Side-chain swaps at an antibody interface with a bacterial pyrophosphokinase

An arginine on one of the target's helices sits where the heavy and light chains of an antibody Fv meet, offering both a charged tip and a long stem to pack against. The target is 2-amino-4-hydroxy-6-hydroxymethyldihydropteridine pyrophosphokinase, a folate-pathway enzyme from Gammaproteobacteria. All structures and binding outcomes here are computational estimates, and none has been measured.

Target sequence: MTRVYVSIGSNIEPDYHVRAAVRALRERFGELVVSPVYRNPAVGFDGNDFYNLAVGFDTDLEPEALADWFRELEAKYGRRRGEGKFAARTLDLDLLTWDQAVIDRPGLRLPRDEILRYAFVLKPLADIAGDEHHPELHRSYRDLWADFQGEHEGMTRLELTP

Starting antibody: VH: QVQLQQSGAELVKPGASVKISCKASGVTDNGLIFNWVKQRPGKGLEWIGQILILFGFPNYNGKFKGKATLTADKSSSTAYMQLSSLSSEDSAVYFCAREFQAEGVPMLVYWGQGTSVTVSS VL: DIQMTQTTSSLSASLGDRVTISCRASQDVEGYLNWYQQKPDGTVKLLIYYADFLLSGVPSRFSGSGSGTDYSLTISNLEQEDIATYFCQQYDMGRSTFGGGTKLEIK

Structure prediction before any mutation:
């Protein structure tokens, strides 16, 4: 069993889709650690607000098998009739970490760079894994969040419990 | 208004190294992500890599590993790129660009003026 | 690494024309594709992000479309100021790749 952390995002019917994603993960992998859900406003461009959260669980699956499972789940919800290209963005699941592995090969990069780049990835991860360390920087996610000074104005915590 | 000012043109000999800079102004936010892009005369744009200035964490196009070294000075909001073992193929204009994101999509909104590097015998 | 191909390197069109520039990825990029304009003076500007979202301030005659491996930039009602080279750019896992560019000239 390996501890993994996953980022979840949705900008089309996001309440429904984040609930559906968490339910599917719970059914497949059992007990989850689920972060607060955050809303991120569209940044002056045409687009819907995103909901973002992080989920942790234990699995025997290798990173590639996890990625394949996430694509299948995305396809199931991303094929809503009549939504066009917004349907391809209805649900995003990204593997952030697979234990302390550092992997850099075609099609697979862990830990994901998005952890250090985006408040909507780092904050939820720090909420549920604050004492754990980034595999490359060797600093806790709580400390990384405390030092984070990138764009996060307008990100708000929701009272949604998926 | 964000502005990116790059260091001036460089004329260098084969085998030498050069370090060029990109300074951000008009920004109080220390979460800057700088991207570097190469353009040879009459050619397209080629991504070299990026650096997360806040943590000093670089990410490279594999083609440029060993050729380019990205560093940053957080206190001056300045990114640097060192090019080593220069050859004629390194003669190009080098752009820095500041990443901006919407909906988790990185995009290069602000571009520097470019730094011309000429490698000649 | 993902390869981005713009098979048309140069394109000539008349003012008022509708022009479509194509970009093909070597694998599914899930809409993580941006379009840039480089003017003759070398200035680079973002036009379109995430396949079809128009950046604020960009004229509405520009539009993006596509999914999977095939993407397009369309310029309707071509104007003199649209003389430029157009690049697609893909983002994947903290890495980026540009297409080779399509130079647009007004006849």
């Amino acid at each position: 069993m390996t501890r993994v952390y996953v980022s979840i995002g949705s900008n089309i019917e996001p309440d429904y889709h984040v609930r559906a994603a968490v339910r599917a993960l719970r059914e497949r992998f059992g007990e989850l650690v689920v972060s607060p859900v955050y809303r991120n406003p569209a940044v002056g461009f045409d687009g819907n607000d995103f909901y973002n959260l992080a989920v942790g669980f234990d699995t025997d699956l290798e990173p590639e098998a996890l990625a394949d499972w996430f694509r299948e789940l995305e396809a199931k919800y991303g094929r809503r009739r009549g939504e066009g290209k917004f349907a391809a963005r209805t649900l995003d699941l990204d593997l952030l970490t697979w234990d302390q592995a550092v992997i850099d090969r075609p099609g697979l990069r862990l830990p994901r760079d998005e952890i250090l780049r985006y408040a909507f990835v780092l904050k939820p991860l720090a909420d549920i894994a604050g004492d754990e360390h980034h595999p490359e920087l060797h600093r806790s996610y709580r400390d990384l969040w405390a030092d984070f000074q990138g764009e996060h104005e307008g990100m708000t915590r929701l009272e949604l419990t998926p | 208004q964000v502005q990116l000012q790059q260091s001036g043109a460089e004329l260098v000999k084969p085998g030498a190294s050069v370090k060029i800079s990109c300074k951000a102004s008009g920004v109080t936010d220390n979460g800057l992500i700088f991207n570097w892009v190469k353009q040879r005369p009459g050619k397209g744009l080629e991504w070299i890599g990026q650096i997360l200035i806040l943590f000093g964490f670089p990410n490279y196009n594999g083609k440029f590993k060993g050729k380019a070294t990205l560093t940053a000075d957080k206190s001056s909001s300045t990114a640097y790129m060192q090019l080593s073992s220069l050859s004629s193929e390194d003669s190009a204009v080098y752009f820095c660009a500041r990443e901006f994101q919407a909906e988790g999509v990185p995009m290069l909104v602000y571009w520097g003026q470019g730094t011309s590097v000429t490698v000649s015998s | 690494d993902i390869q981005m191909t713009q098979t048309t390197s140069s394109l000539s069109a008349s003012l008022g024309d509708r022009v479509t520039i194509s970009c093909r990825a070597s694998q599914d990029v899930e809409g993580y594709l941006n379009w840039y304009q480089q003017k003759p003076d070398g200035t680079v500007k973002l036009l379109i992000y995430y396949a079809d979202f128009l950046l604020s301030g960009v004229p509405s005659r520009f539009s993006g479309s596509g999914s999977g491996t095939d993407y397009s930039l369309t310029i309707s009602n071509l104007e003199q100021e649209d003389i430029a080279t157009y690049f697609c750019q893909q983002y994947d896992m903290g890495r980026s790749t540009f297409g080779g560019g399509t130079k647009l000239e007004i006849k």

Numbering runs sequentially along each chain, not by an antibody scheme. Antibody residues are marked heavy-chain or light-chain, and unmarked ones, such as that arginine, R117, belong to the target. Each variant is built on the current lead, initially the starting antibody.

Light-chain L54P replaces a CDR-L2 leucine that has no stable contact with the target. Predicted binding is about the same, and the swap is not kept. The proline makes no lasting contact either, which probably explains the indifference.

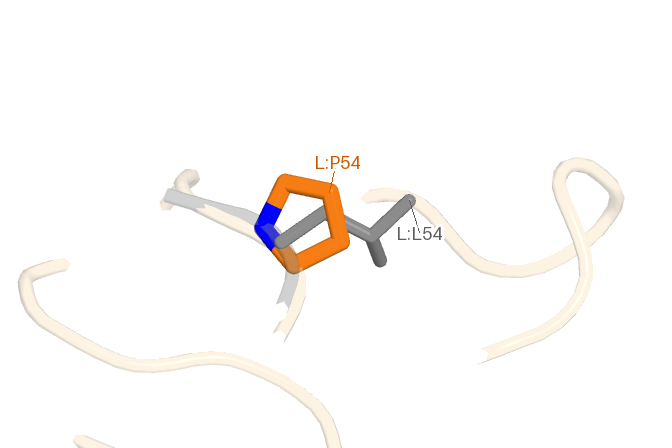
Light-chain L54P, old side chain gray and new orange, with no target residue (blue in the close-ups) near enough to draw. The close-ups each come from a single predicted structure, whose polar contacts are dashed; the text goes by what most predictions agree on, which may be fewer bonds.

Heavy-chain V105Y enlarges a CDR-H3 valine that only grazes Y118. The variant is predicted to bind about as well, so valine stays. The tyrosine rests against F86, but an added contact need not bring a net gain.

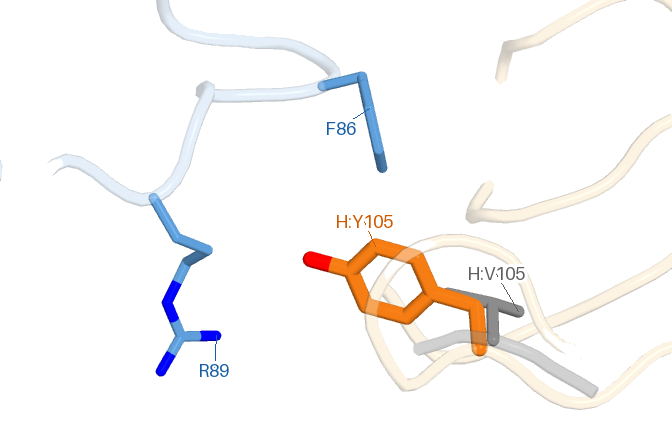
Heavy-chain V105Y near target F86 and R89, with the old binder laid onto the new pose.

Heavy-chain F57Y adds a hydroxyl to a CDR-H2 ring lying against L116 and E136. This variant is predicted to bind more tightly and becomes the current lead. The tyrosine keeps that packing, reaches L137 and hydrogen-bonds to E136. The likely benefit is a polar partner for the glutamate at no cost to the ring's fit.

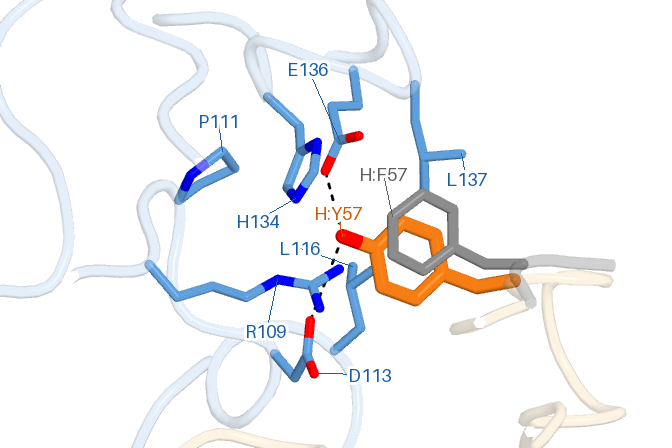
Heavy-chain F57Y among target L116, E136 and L137.

Light-chain L55Y and M93G come together. The CDR-L2 leucine has no settled contact, while the CDR-L3 methionine lies along G107, L108, R109 and R112. Predicted binding hardly moves, and neither swap is retained. The tyrosine finds no partner, and the glycine's backbone hydrogen-bonds to R109, perhaps offsetting the lost packing.

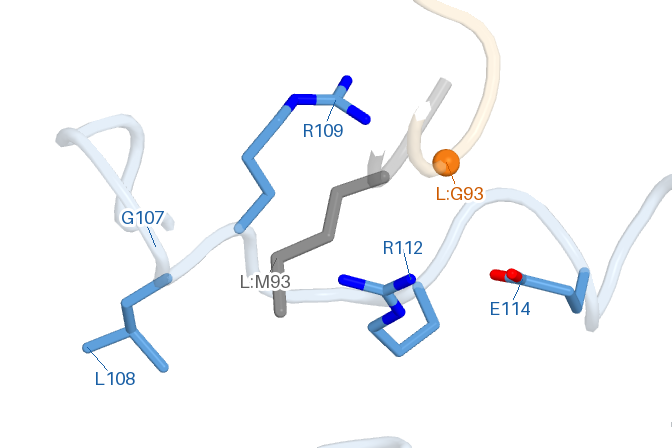
Light-chain M93G beside target G107, L108, R109 and R112.

Heavy-chain N30I and Y57R replace a CDR-H1 asparagine bonded to Q149 and the tyrosine that meets L116, E136 and L137. The pair is predicted to bind far more weakly and is dropped. The variant cannot be placed reliably on the target, so its contacts are unknown. Both swaps remove hydrogen-bonding side chains, but this variant cannot separate their effects.

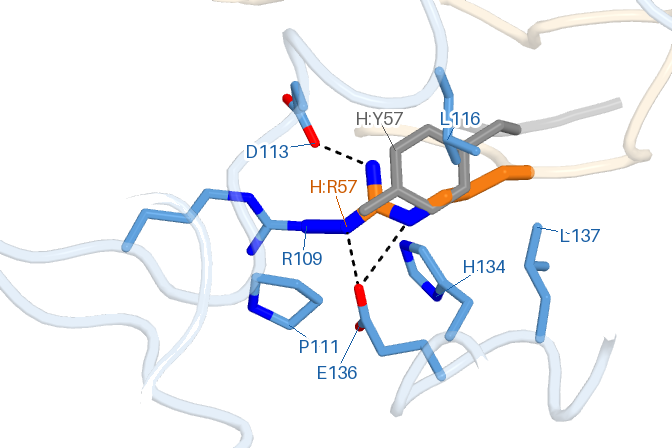
Heavy-chain Y57R with target R109, D113, L116 and E136.

Heavy-chain L52D puts an acid in place of a CDR-H2 leucine resting on L116. Predicted binding is far worse, and leucine stays. No trustworthy arrangement of the complex emerges, though a plausible cause is the cost of stripping water from a charge beside a hydrophobic side chain.

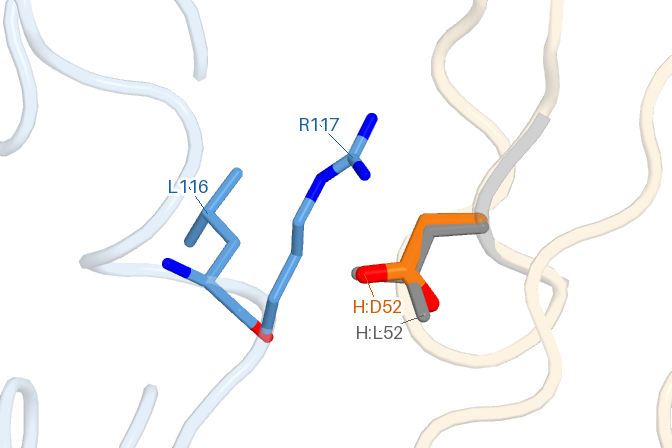
Heavy-chain L52D near target L116 and R117, with the variant laid onto the earlier design's pose.

Heavy-chain I33F exchanges a CDR-H1 isoleucine that touches R117 for an aromatic ring. The result is predicted to bind better and takes over as the current lead. Phenylalanine also meets R117, and a flat ring may suit arginine better through stacking or cation–π attraction. Other contacts shift too: heavy-chain Y57 gains a hydrogen bond to R109, while heavy-chain N30 loses its bond to Q149.

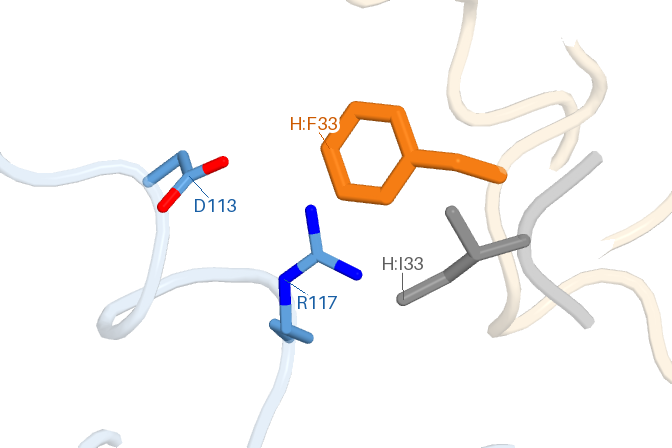
Heavy-chain I33F beside target D113 and R117.

Heavy-chain Y57R, now alone, replaces a tyrosine that bonds to R109 and E136 and contacts L116, H134 and L137. The variant is predicted to bind more weakly and is set aside. Arginine forms salt bridges with D113 and E136, but packs only against L116 and brings its charge close to R109. Repulsion and lost packing probably outweigh the new ion pairs.

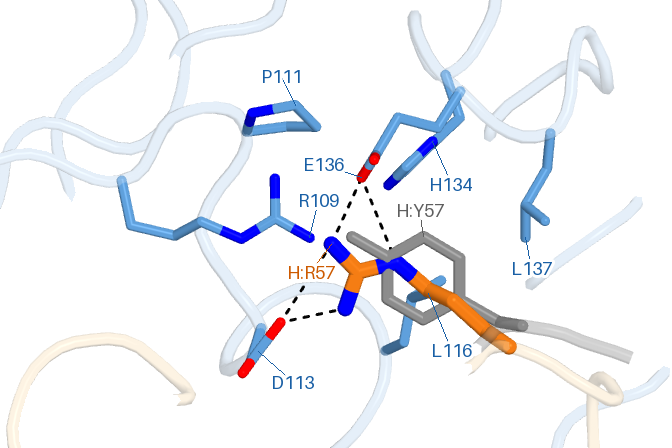
Heavy-chain Y57R among target R109, D113, H134 and E136.

Heavy-chain L54N makes a polar residue of a CDR-H2 leucine lying against F148 and Q149. Tighter binding is predicted, making this the current lead. Asparagine hydrogen-bonds to the backbone of D147 and Q149, suggesting that this stretch rewards a partner for its exposed peptide groups. Heavy-chain F55 also settles against D147 and F148, and heavy-chain N30 regains its bond to Q149.

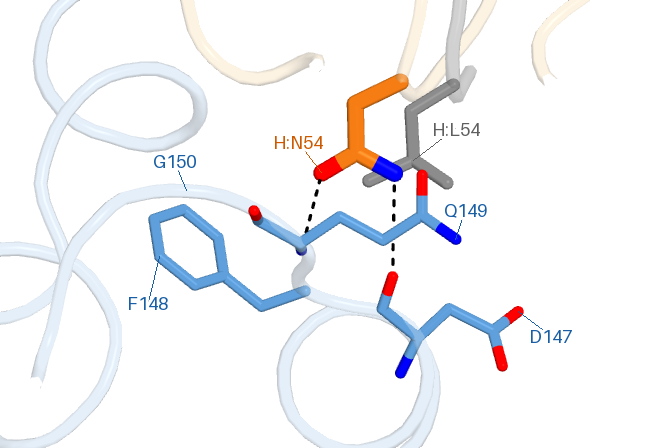
Heavy-chain L54N beside target D147, F148 and Q149.

Light-chain D52G removes a CDR-L2 aspartate that forms a salt bridge with K85. Predicted binding is essentially unchanged, and the current lead stands. Glycine merely brushes G84, while light-chain E30 picks up a salt bridge with R81. Either that compensates or the original pair contributes little.

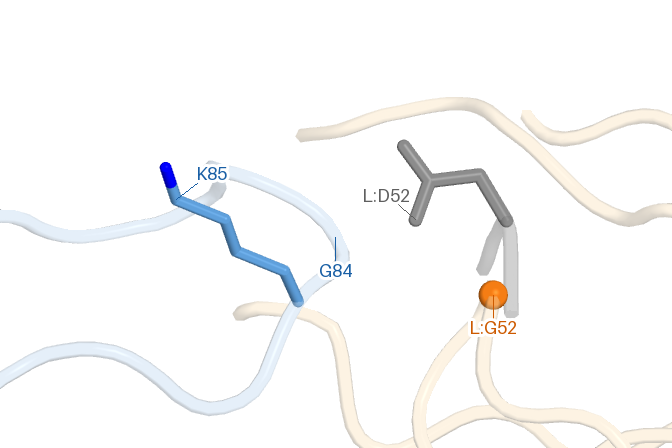
Light-chain D52G near target G84 and K85.

Heavy-chain Y57M puts a flexible, nonpolar side chain where tyrosine bonds to R109 and E136. It is predicted to bind worse, so tyrosine remains. Methionine preserves the packing against L116, E136 and L137 but makes neither hydrogen bond. Together with the earlier phenylalanine, this points to a real role for the hydroxyl.

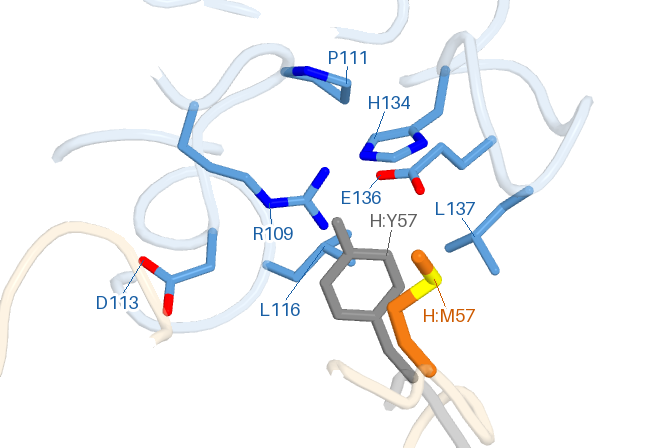
Heavy-chain Y57M among target R109, L116, E136 and L137.

Light-chain F53Q replaces a CDR-L2 ring that leans on F86. The variant is predicted to bind much as before and is not adopted. Glutamine holds no stable contact, and light-chain Y50 also loses touch with F86, so this aromatic packing appears dispensable here.

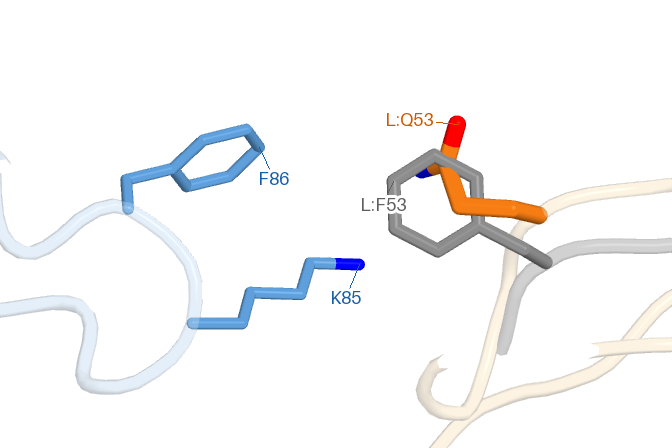
Light-chain F53Q near target K85 and F86.

Heavy-chain E99D shortens the CDR-H3 acid paired with R117, while light-chain R95N replaces the CDR-L3 arginine paired with D104. Weaker binding is predicted, and both are discarded. Aspartate keeps the bridge to R117, but the D104 bridge disappears, as does the hydrogen bond from light-chain Y91 to R117. Either swap, or both, could be responsible.

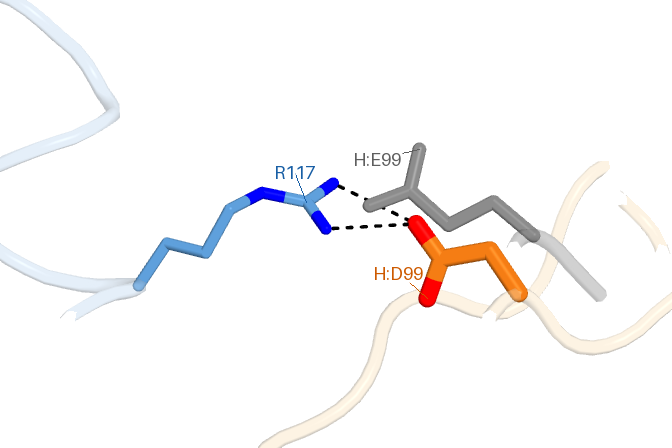
Heavy-chain E99D beside target R117.

Heavy-chain N54Y places a ring where asparagine bonds to the backbone of D147 and Q149. This variant is predicted to bind far worse, and asparagine stays. Tyrosine touches both residues without bonding to them, while heavy-chain N30 loses its Q149 bond and heavy-chain F55 leaves F148. As with leucine, bulk seems a poor substitute for a small, well-placed amide.

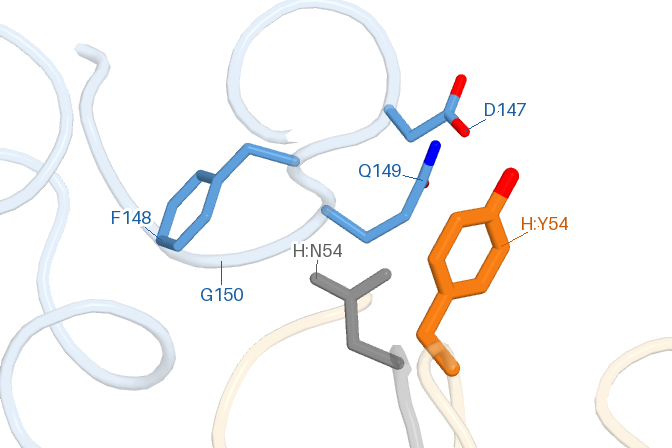
Heavy-chain N54Y beside target D147, F148 and Q149.

Heavy-chain Y57R is tried on the current lead, whose tyrosine still bonds to R109 and E136. It is again predicted to bind more weakly and is not kept. The salt bridges to D113 and E136 return, along with the like charge near R109, so the asparagine at heavy-chain 54 apparently does not relieve the mismatch.

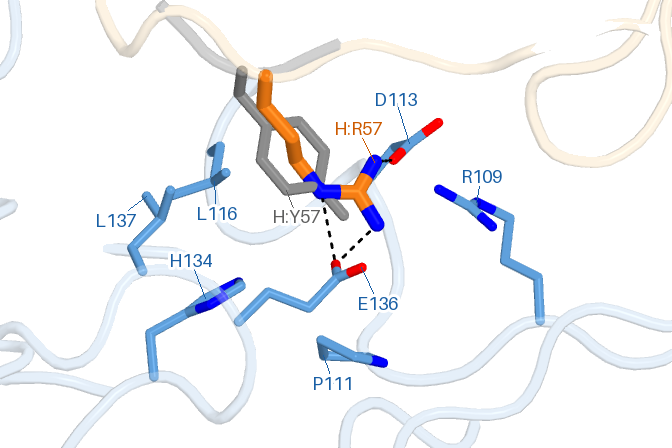
Heavy-chain Y57R with target R109, D113, L116 and E136.

Light-chain D52S trades the aspartate paired with K85 for a small neutral residue. The prediction shows no real change in binding, so aspartate stays. Serine has no lasting partner, and with the glycine result this suggests the bridge is worth little, as is common for ion pairs exposed to water.

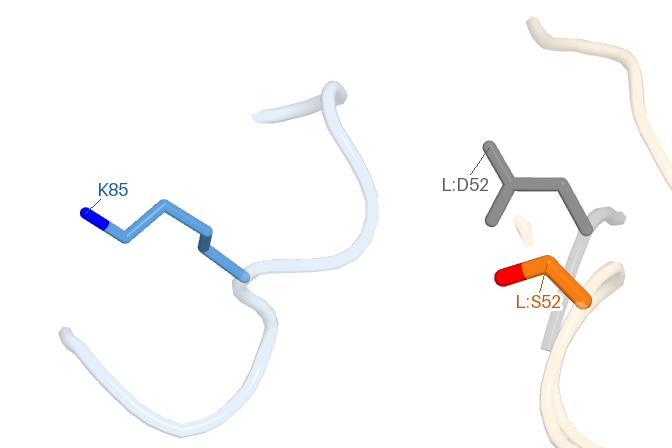
Light-chain D52S near target K85.

Heavy-chain E103Y and G104K alter neighbors in CDR-H3. The glutamate bonds to the V43 backbone and touches F45 and F86, while the glycine scarcely reaches Y118. Together they yield a variant predicted to bind more tightly, which becomes the current lead. The tyrosine nestles among A42, F50, F86 and F120, hydrogen-bonds to N52 and meets V43 backbone to backbone. The lysine forms salt bridges with D92 and D94, lies along Y118 and F120, and bonds to Y118 through its backbone. A ring among aromatics and a cation beside acids both make chemical sense, but neither swap is tested alone.

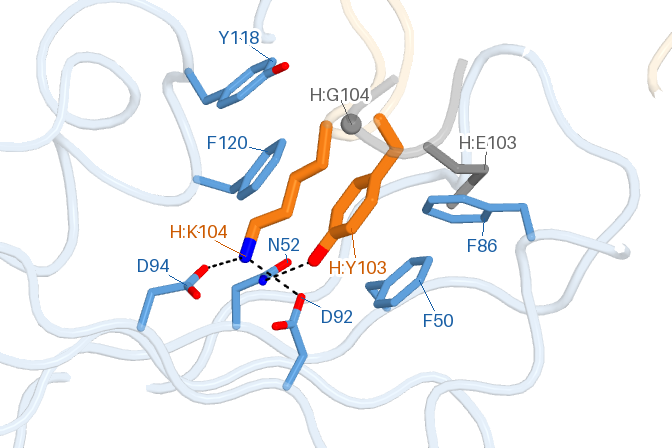
Heavy-chain E103Y and G104K among target F50, N52, F86, D92, D94, Y118 and F120.

The best design overall carries heavy-chain I33F, L54N, F57Y, E103Y and G104K, with the light chain unchanged. It is predicted to bind far more tightly than the starting antibody, and its interface is modelled with confidence.

Final antibody: VH: QVQLQQSGAELVKPGASVKISCKASGVTDNGLFFNWVKQRPGKGLEWIGQILINFGYPNYNGKFKGKATLTADKSSSTAYMQLSSLSSEDSAVYFCAREFQAYKVPMLVYWGQGTSVTVSS VL: DIQMTQTTSSLSASLGDRVTISCRASQDVEGYLNWYQQKPDGTVKLLIYYADFLLSGVPSRFSGSGSGTDYSLTISNLEQEDIATYFCQQYDMGRSTFGGGTKLEIK

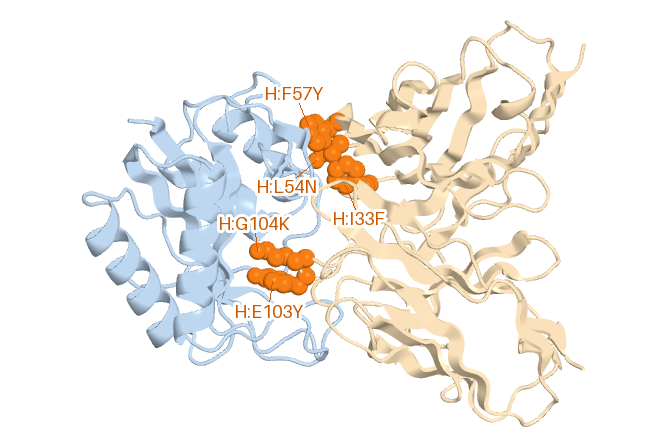
The whole final complex, target pale blue and antibody pale orange, with side chains that differ from the start as orange spheres.

The predictions favor a binder that surrounds R117 with an aromatic ring at heavy-chain 33, an acid at heavy-chain 99 and a hydrogen bond from light-chain Y91. Around L116 they favor hydrophobic packing, supplied by heavy-chain L52 and F55, and a tyrosine at heavy-chain 57 that also bonds to R109 and E136. Heavy-chain 54 does best with a small amide facing the target's backbone. Tyrosine and lysine at heavy-chain 103 and 104 are favored as a pair, matching an aromatic pocket beside D92 and D94.

Light-chain positions 52 to 55 and 93 tolerate the swaps tried, with no predicted gain. The predictions argue against an acid at heavy-chain 52, a bulky ring at heavy-chain 54, arginine or methionine at heavy-chain 57, and shortening heavy-chain E99 while removing the charge of light-chain R95.